# Reshaping a nanobody interface against cytochrome c oxidase assembly factor 5

The target was cytochrome c oxidase assembly factor 5 from Fungi incertae sedis, or possibly one domain of it: MPSCDEIRTELIECVQKSPCMTEHRYTMQQCMEKDNLPLITEECMAIKKSFGDCKRSLLNMRYRFRGVKSQNT

The starting binder was a nanobody of 125 residues: EVQLVESGGGLVQAGGSLRLFCAASGFDIDIHAVAWLRQAPGKRREWVAYIDTLGRITYADSVRDRFTISRDNAKNTVSLQMNSLKPEDTAIYFCAAAFLQLLKNPGDEGAYSHWGQGTQVTVSS

Structure prediction before any mutation:
Amino acid sequence: MPSCDEIRTELIECVQKSPCMTEHRYTMQQCMEKDNLPLITEECMAIKKSFGDCKRSLLNMRYRFRGVKSQNT
Amino acid sequence: EVQLVESGGGLVQAGGSLRLFCAASGFDIDIHAVAWLRQAPGKRREWVAYIDTLGRITYADSVRDRFTISRDNAKNTVSLQMNSLKPEDTAIYFCAAAFLQLLKNPGDEGAYSHWGQGTQVTVSS
Repeated sequence: MPSCDEIRTELIECVQKSPCMTEHRYTMQQCMEKDNLPLITEECMAIKKSFGDCKRSLLNMRYRFRGVKSQNT
Repeated sequence: EVQLVESGGGLVQAGGSLRLFCAASGFDIDIHAVAWLRQAPGKRREWVAYIDTLGRITYADSVRDRFTISRDNAKNTVSLQMNSLKPEDTAIYFCAAAFLQLLKNPGDEGAYSHWGQGTQVTVSS
């Protein structure tokens, strides 16, 4: 299953080939500014959402595993 | 307009606490790595706390166990809780953000694309 780092890599690659960088010649950081988000495509925005969801899932799993159950070691 | 703005600085007695805030406008701070750095008078700027885009946290040894960095995505902010403050913590504190950064040298200031103007923290003895 894809890791959050794999989704991060997909987002970077998507933004790099988007019109924001290839046509408008903005930096990747500029492309993620709110006014420039339409320039990175709906595909990149979907990957960005997936990255956010992955991060939240990862933090929830770490908290759940550590917070309730005593150590079995 | 694209901005990072620090707040929460001030004067506090040694042993006291302050909470600093770094508020982002015009971009989503959640997908950025964020560092708090500080510059004492006559000193080089040094990083003190770092949270990467995956939520992994690193502190400088001088502040470990006293400072806590956290995100508040609903407010588009990152905060720094500073406890057990010492006079040597006196400095201007800056927040800085880097898009999608993971494990790197938090002291590499060239990696940060967005910087705040800084907030003064003064710890009296």

The site was mostly helical. It combined the nonpolar target residues C4, L11, I12, M28, M32 and F51 with polar Q29, acidic D5 and E33, and basic R8, K34, K48 and K55. Numbering here is sequential along each chain and follows no antibody scheme.

All structures and binding outcomes described here were computed, and none was measured. A script chose the swaps, and each mutant was compared with the parent sequence, meaning the best design up to that point.

## The three binding loops

The first mutant combined G26E in CDR1 with L100D in CDR3. Predicted affinity for the target was reduced. Neither this mutant nor the starting binder could be placed reliably on the target, so no contacts explained the result. Both swaps added negative charge, and both were discarded.

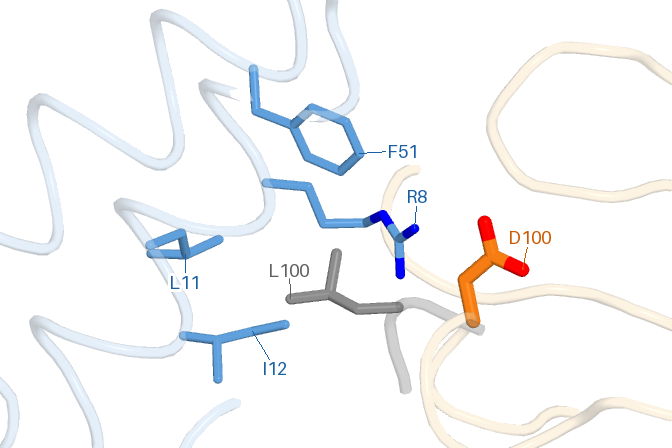
The L100D swap, with the old side chain in gray, the new one in orange, and target residues R8, L11, I12 and F51 in blue. Only one of the repeated predictions is pictured each time, with dashes for its possible hydrogen bonds; only those that persist from model to model count as bonds in the text.

After D30E in CDR1 and F99Y in CDR3, the binder was predicted to hold the target more loosely than the parent sequence did. One swap lengthened an acidic side chain, and the other added a hydroxyl to an aromatic ring. The binding geometry remained uncertain and offered no explanation, and the starting sequence stayed in place.

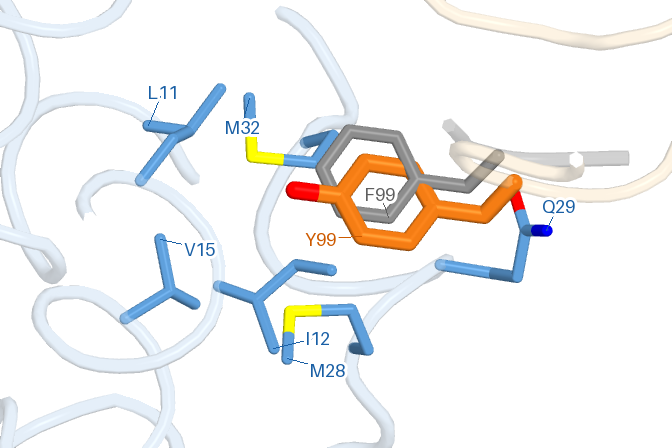
The F99Y swap with target residues L11, I12, V15, M28, Q29 and M32.

A mutant with T53V and G55D, both in CDR2, was built next. It was computed to be the stronger binder, and it had the well-defined orientation that the parent sequence lacked. V53 rested against target F51 and made a hydrogen bond involving backbone with target K55, while D55 formed a salt bridge to that lysine.

Valine resembles threonine in shape but has a methyl in place of the hydroxyl, which suits an aromatic neighbor. Aspartate complements the charge of lysine. Either swap could have driven the gain, and both were carried forward.

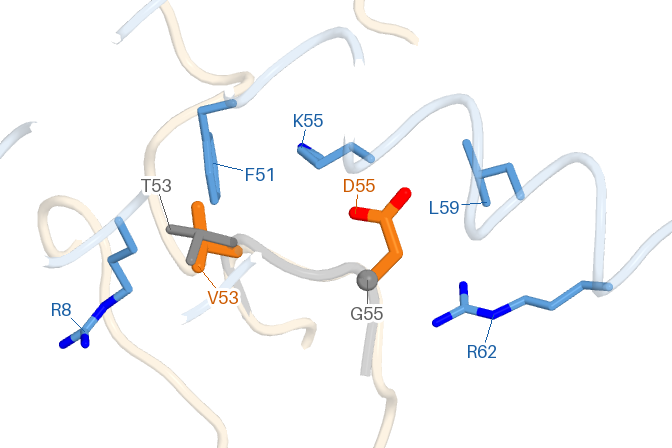
The T53V and G55D swaps with target residues R8, F51, K55, L59 and R62.

## The target surface from M28 to K34

In simulations of the complex, the mutant carrying G26A and F99L bound far more favorably than the parent sequence. Binder position 26 made the same backbone-to-backbone hydrogen bond with target K34 before and after. F99 had lain against target M28 and M32, and L99 kept both contacts while also reaching target Q29.

Leucine may have fitted the methionines better than a rigid ring, and alanine may have steadied CDR1 by restricting its backbone. Their contributions could not be separated, and both joined the parent sequence.

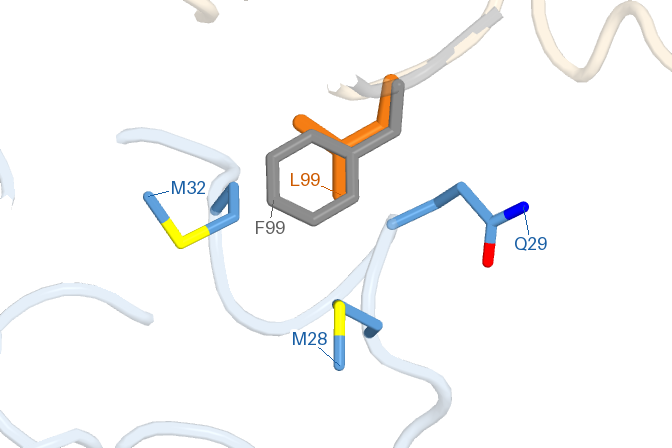
The F99L swap with target residues M28, Q29 and M32.

According to the model, H114Y in CDR3 probably raised affinity. Histidine had only grazed target Q29 and E33, whereas tyrosine lay against both and formed hydrogen bonds with them. Its longer reach and terminal hydroxyl apparently suited this polar patch. As the only change, H114Y could be credited with the gain, and it was retained.

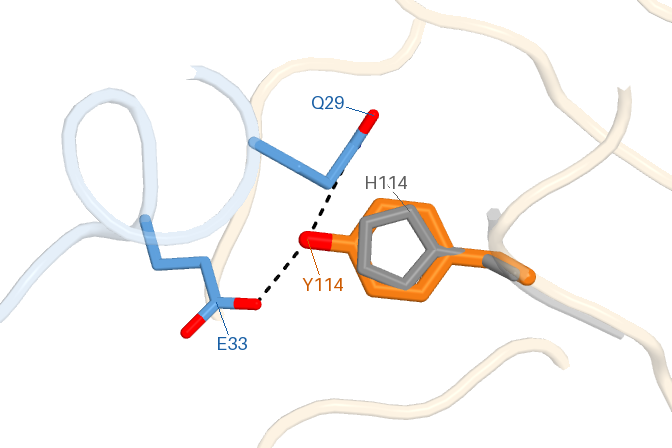
The H114Y swap with target residues Q29 and E33.

When L99M and L102I were applied in CDR3, binding was expected to weaken greatly. L99 in the parent sequence touched target M28 and M32, and M99 touched these along with target Q29. Position 102 stayed against target R8. The contacts therefore did not explain the large loss, although the altered branching of either side chain may have spoiled the fit. Neither swap was kept.

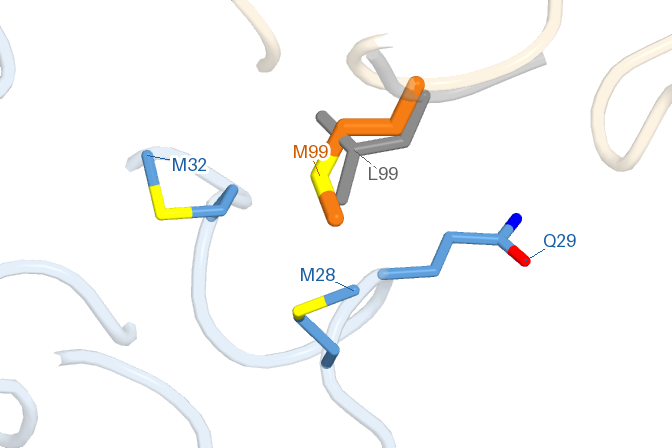
The L99M swap with target residues M28, Q29 and M32.

## CDR1 and the end of CDR3

Predicted affinity after F27I and D28P in CDR1 was sharply reduced. F27 had brushed target M32 and E33, and I27 sat more firmly against the glutamate. P28, however, exchanged the salt bridge between D28 and target K48 for glancing contact with target M32, K34 and K48.

Farther away, binder D30 and D55 lost their salt bridges to target K55, which now touched binder L54 and no longer lay near the like charge of binder R71. The lost charge pairs, perhaps with a loop distorted by proline, were a plausible cause. The parent sequence stood.

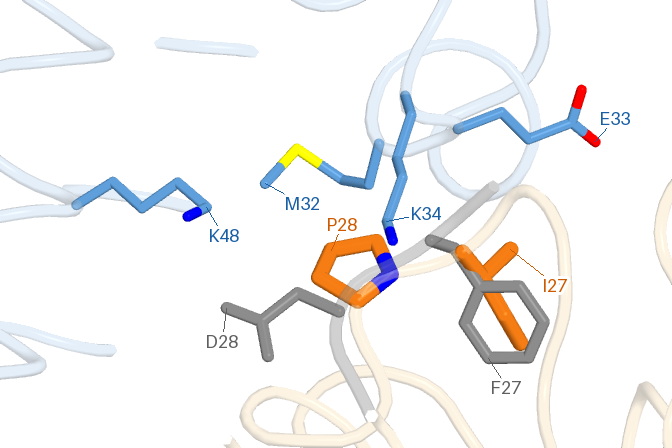
The F27I and D28P swaps with target residues M32, E33, K34 and K48.

After Y114Q, the modelled binder held the target more loosely than the parent sequence did. Glutamine still touched target Q29, but it made neither of the tyrosine's hydrogen bonds and lost contact with target E33. Binder S113 also came away from target Q29. Polarity alone seemed insufficient without the reach and rigidity of the ring, so Y114 remained.

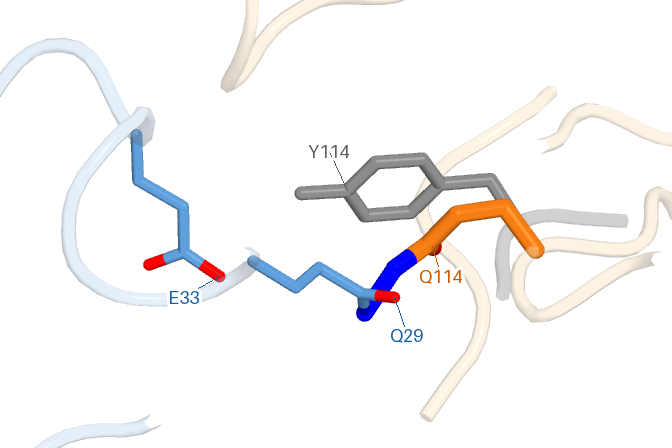
The Y114Q swap with target residues Q29 and E33.

The mutant combining L102Y and Y114N was built from the same parent sequence and was predicted to be the weaker binder. L102 had leaned on target R8, but Y102 found no lasting partner. N114 preserved the contact and hydrogen bond with target Q29 while losing target E33.

Elsewhere, binder Q3 gained a hydrogen bond to target E33, binder V2 lost contact with that residue, and binder S113 left target Q29. Binder D30 and L54 gained packing against target K55 and L58, respectively. These additions apparently did not repay the losses, and both swaps were dropped.

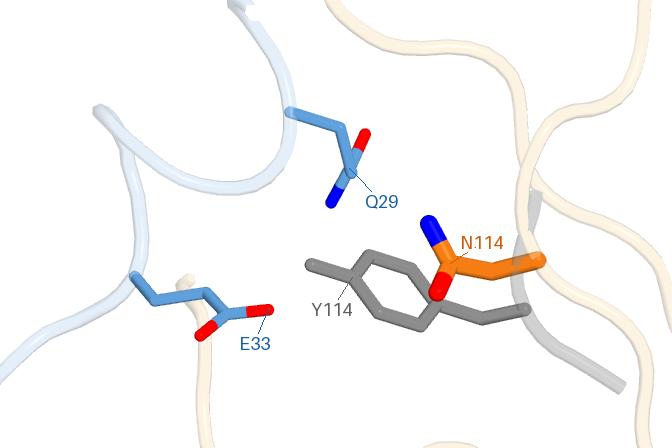
The Y114N swap with target residues Q29 and E33.

In simulations, the S113Y mutant bound about as favorably as the parent sequence. Serine and tyrosine both lay against target Q29, but in the mutant the neighboring binder residue Y114 lost its own packing there. The larger side chain may simply have traded one contact for another, and S113 was left in place.

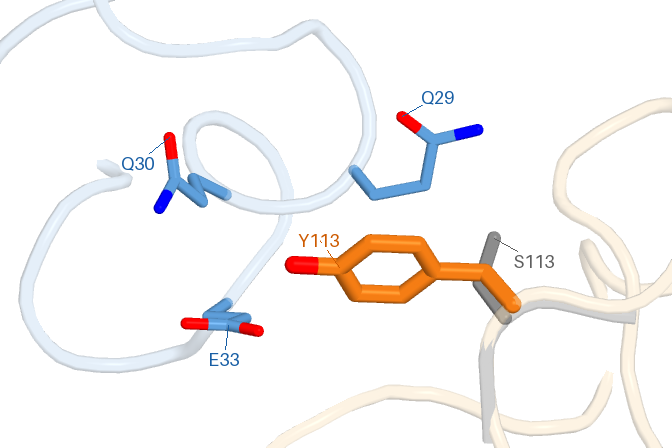
The S113Y swap with target residues Q29, Q30 and E33.

## The basic residues and the nonpolar center

By the model's estimate, F27L together with D55G probably lowered affinity. Position 27 remained marginal, shifting from light contact with target M32 and E33 to light contact with target K34. G55 gave up the salt bridge to target K55 and only skimmed target R62.

Binder Y114 gained a hydrogen bond to the backbone of target Q29, and binder R71 was no longer close to target K55. The missing salt bridge may have outweighed these benefits, although a cost from F27L could not be excluded. Neither swap was adopted.

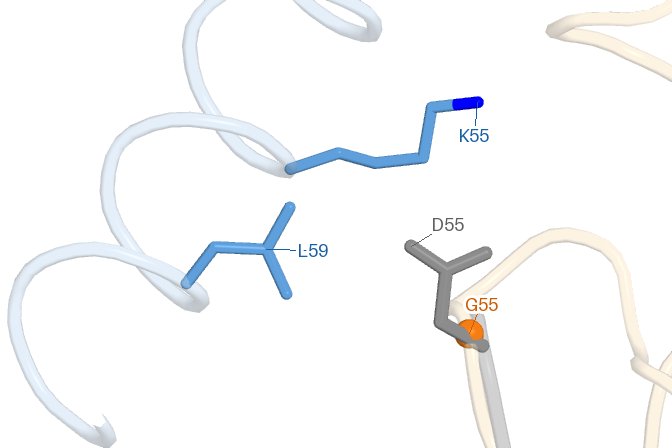
The D55G swap with target residues K55 and L59.

With A26R and L100E applied, binding was expected to weaken severely. In the parent sequence, A26 shared a backbone hydrogen bond with target K34. L100 nestled against target R8, L11 and I12 and made a backbone hydrogen bond with the arginine. The mutant had no dependable placement and was discarded.

Both mutants with an acid at position 100 had thus fared poorly, suggesting that this largely nonpolar patch disfavored a carboxylate despite the nearby arginine. Both also carried a charged residue at position 26, so the cause remained ambiguous.

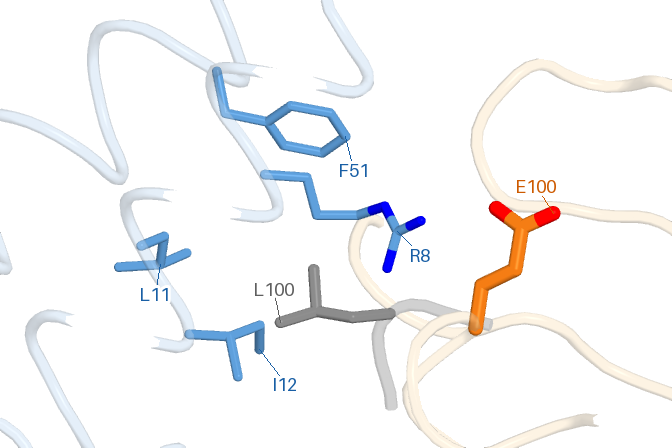
The L100E swap with target residues R8, L11, I12 and F51.

Computed affinity after H32Q in CDR1 and L99Y in CDR3 was greatly reduced. H32 had made no persistent contact, whereas Q32 formed a hydrogen bond with target Q29. Y99 kept the leucine's contacts with target M28 and M32, adding packing and a backbone hydrogen bond with target Q29. Binder Y114 also bonded to that glutamine's backbone, but D55 lost its salt bridge to target K55.

Additional hydrogen bonds need not help, because polar groups must shed water to form them. The ring may also have crowded the methionines. The parent sequence was kept.

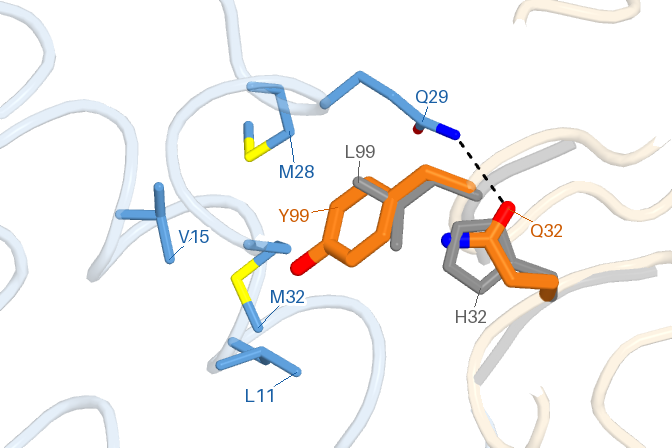
The L99Y and H32Q swaps with target residues L11, V15, M28, Q29 and M32.

After L99G alone, the binder was predicted to grip the target far more loosely. Glycine lost the contacts with target M28 and M32 and scarcely reached target Q29. Binder I31 gained contact with target K48, and Y114 bonded to the backbone of target Q29, but these did not compensate. This single swap isolated the value of the leucine side chain, which most likely lay in covering the methionines. L99 stayed.

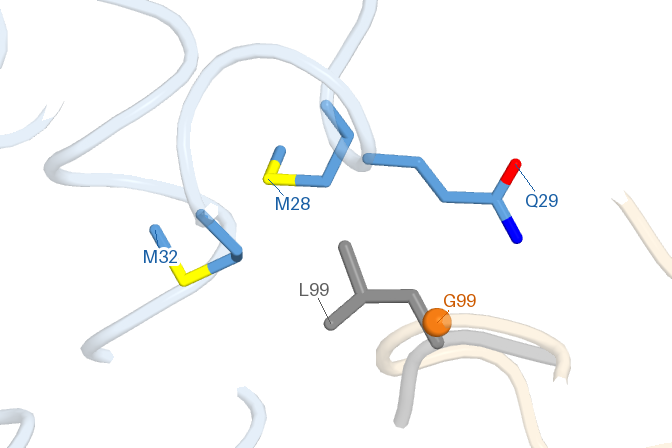
The L99G swap with target residues M28, Q29 and M32.

A mutant bearing F27M and D28Y was built from the parent sequence and was computed to be much the weaker binder. M27 traded faint contact with target M32 and E33 for faint contact with target K34. Y28 spread across target K34, L37 and K48 but could not replace the aspartate's salt bridge to K48.

As in the mutant containing D28P, target K55 lost its salt bridges with binder D30 and D55, parted from binder R71 and met binder L54. The repeated pattern suggested that D28 supported a wider arrangement of charge pairs, although position 27 had changed both times. The swaps were rejected.

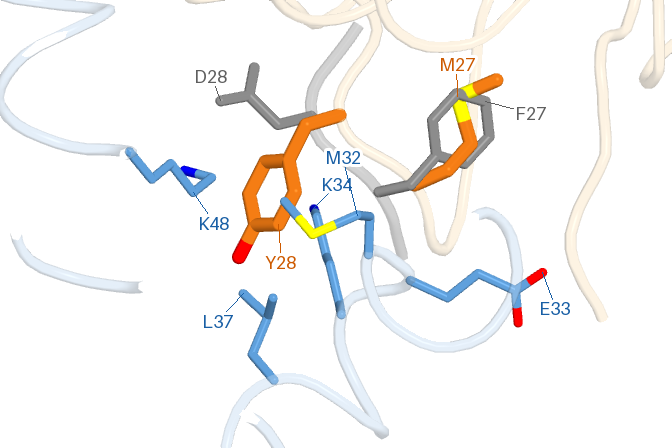
The D28Y and F27M swaps with target residues M32, E33, K34, L37 and K48.

When L102W was applied, binding was expected to weaken. Tryptophan kept the leucine's contact with target R8 and added target D5, while binder L54 gained contact with target K55. These contacts did not account for the decline. A bulky ring may have fitted poorly here, as the mutant containing L102Y had also suggested, and L102 was retained.

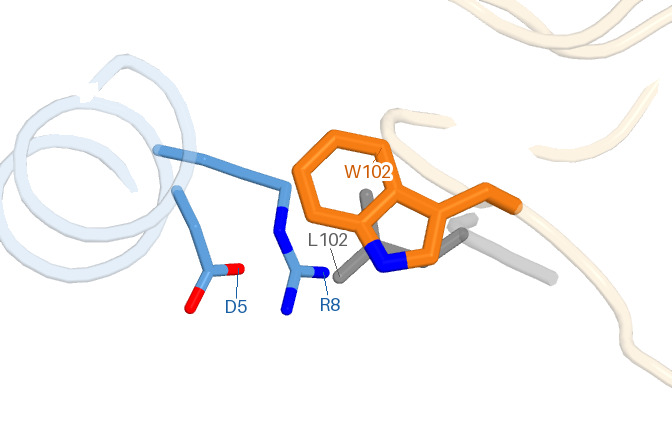
The L102W swap with target residues D5 and R8.

## The whole interface

The best design overall carried G26A, T53V, G55D, F99L and H114Y. It had a confidently modelled interface and was predicted to bind far better than the starting nanobody.

Its sequence was: EVQLVESGGGLVQAGGSLRLFCAASAFDIDIHAVAWLRQAPGKRREWVAYIDVLDRITYADSVRDRFTISRDNAKNTVSLQMNSLKPEDTAIYFCAAALLQLLKNPGDEGAYSYWGQGTQVTVSS

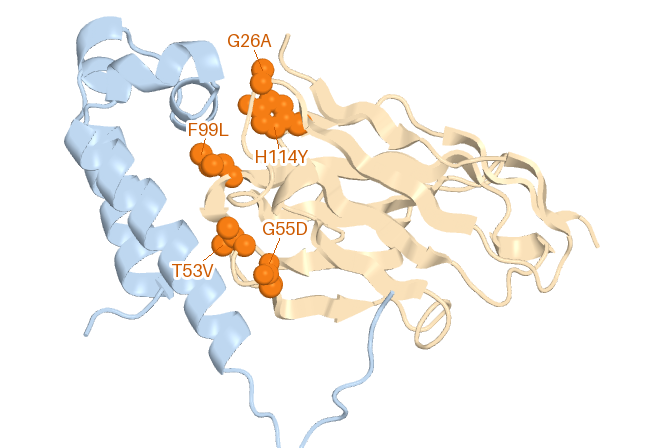
The whole final complex, with the target in pale blue, the binder in pale orange and the side chains that differ from the start as orange spheres.

The predictions favored a binder with medium-sized aliphatic side chains over the target's nonpolar surface. The clearest case was L99 on target M28 and M32. Alongside it, L100 covered target R8, L11 and I12, L102 met target R8, and I31, V53 and L54 gathered around target F51. Around this center, the favored design paired acids with lysines, D28 with target K48 and both D30 and D55 with target K55. It also placed tyrosine at 114 to engage target Q29 and E33, and a small alanine at 26 beside the backbone of target K34.

The predictions disfavored glycine at binder position 99, tryptophan at 102 and shorter polar side chains at 114. With less certainty, because the swaps came in pairs, they also argued against aromatic rings or methionine at 99, acids at 100, charged residues at 26, and removal of the acids at 28 or 55. Overall, they favored matching the shape and charge of the site over simply adding contacts.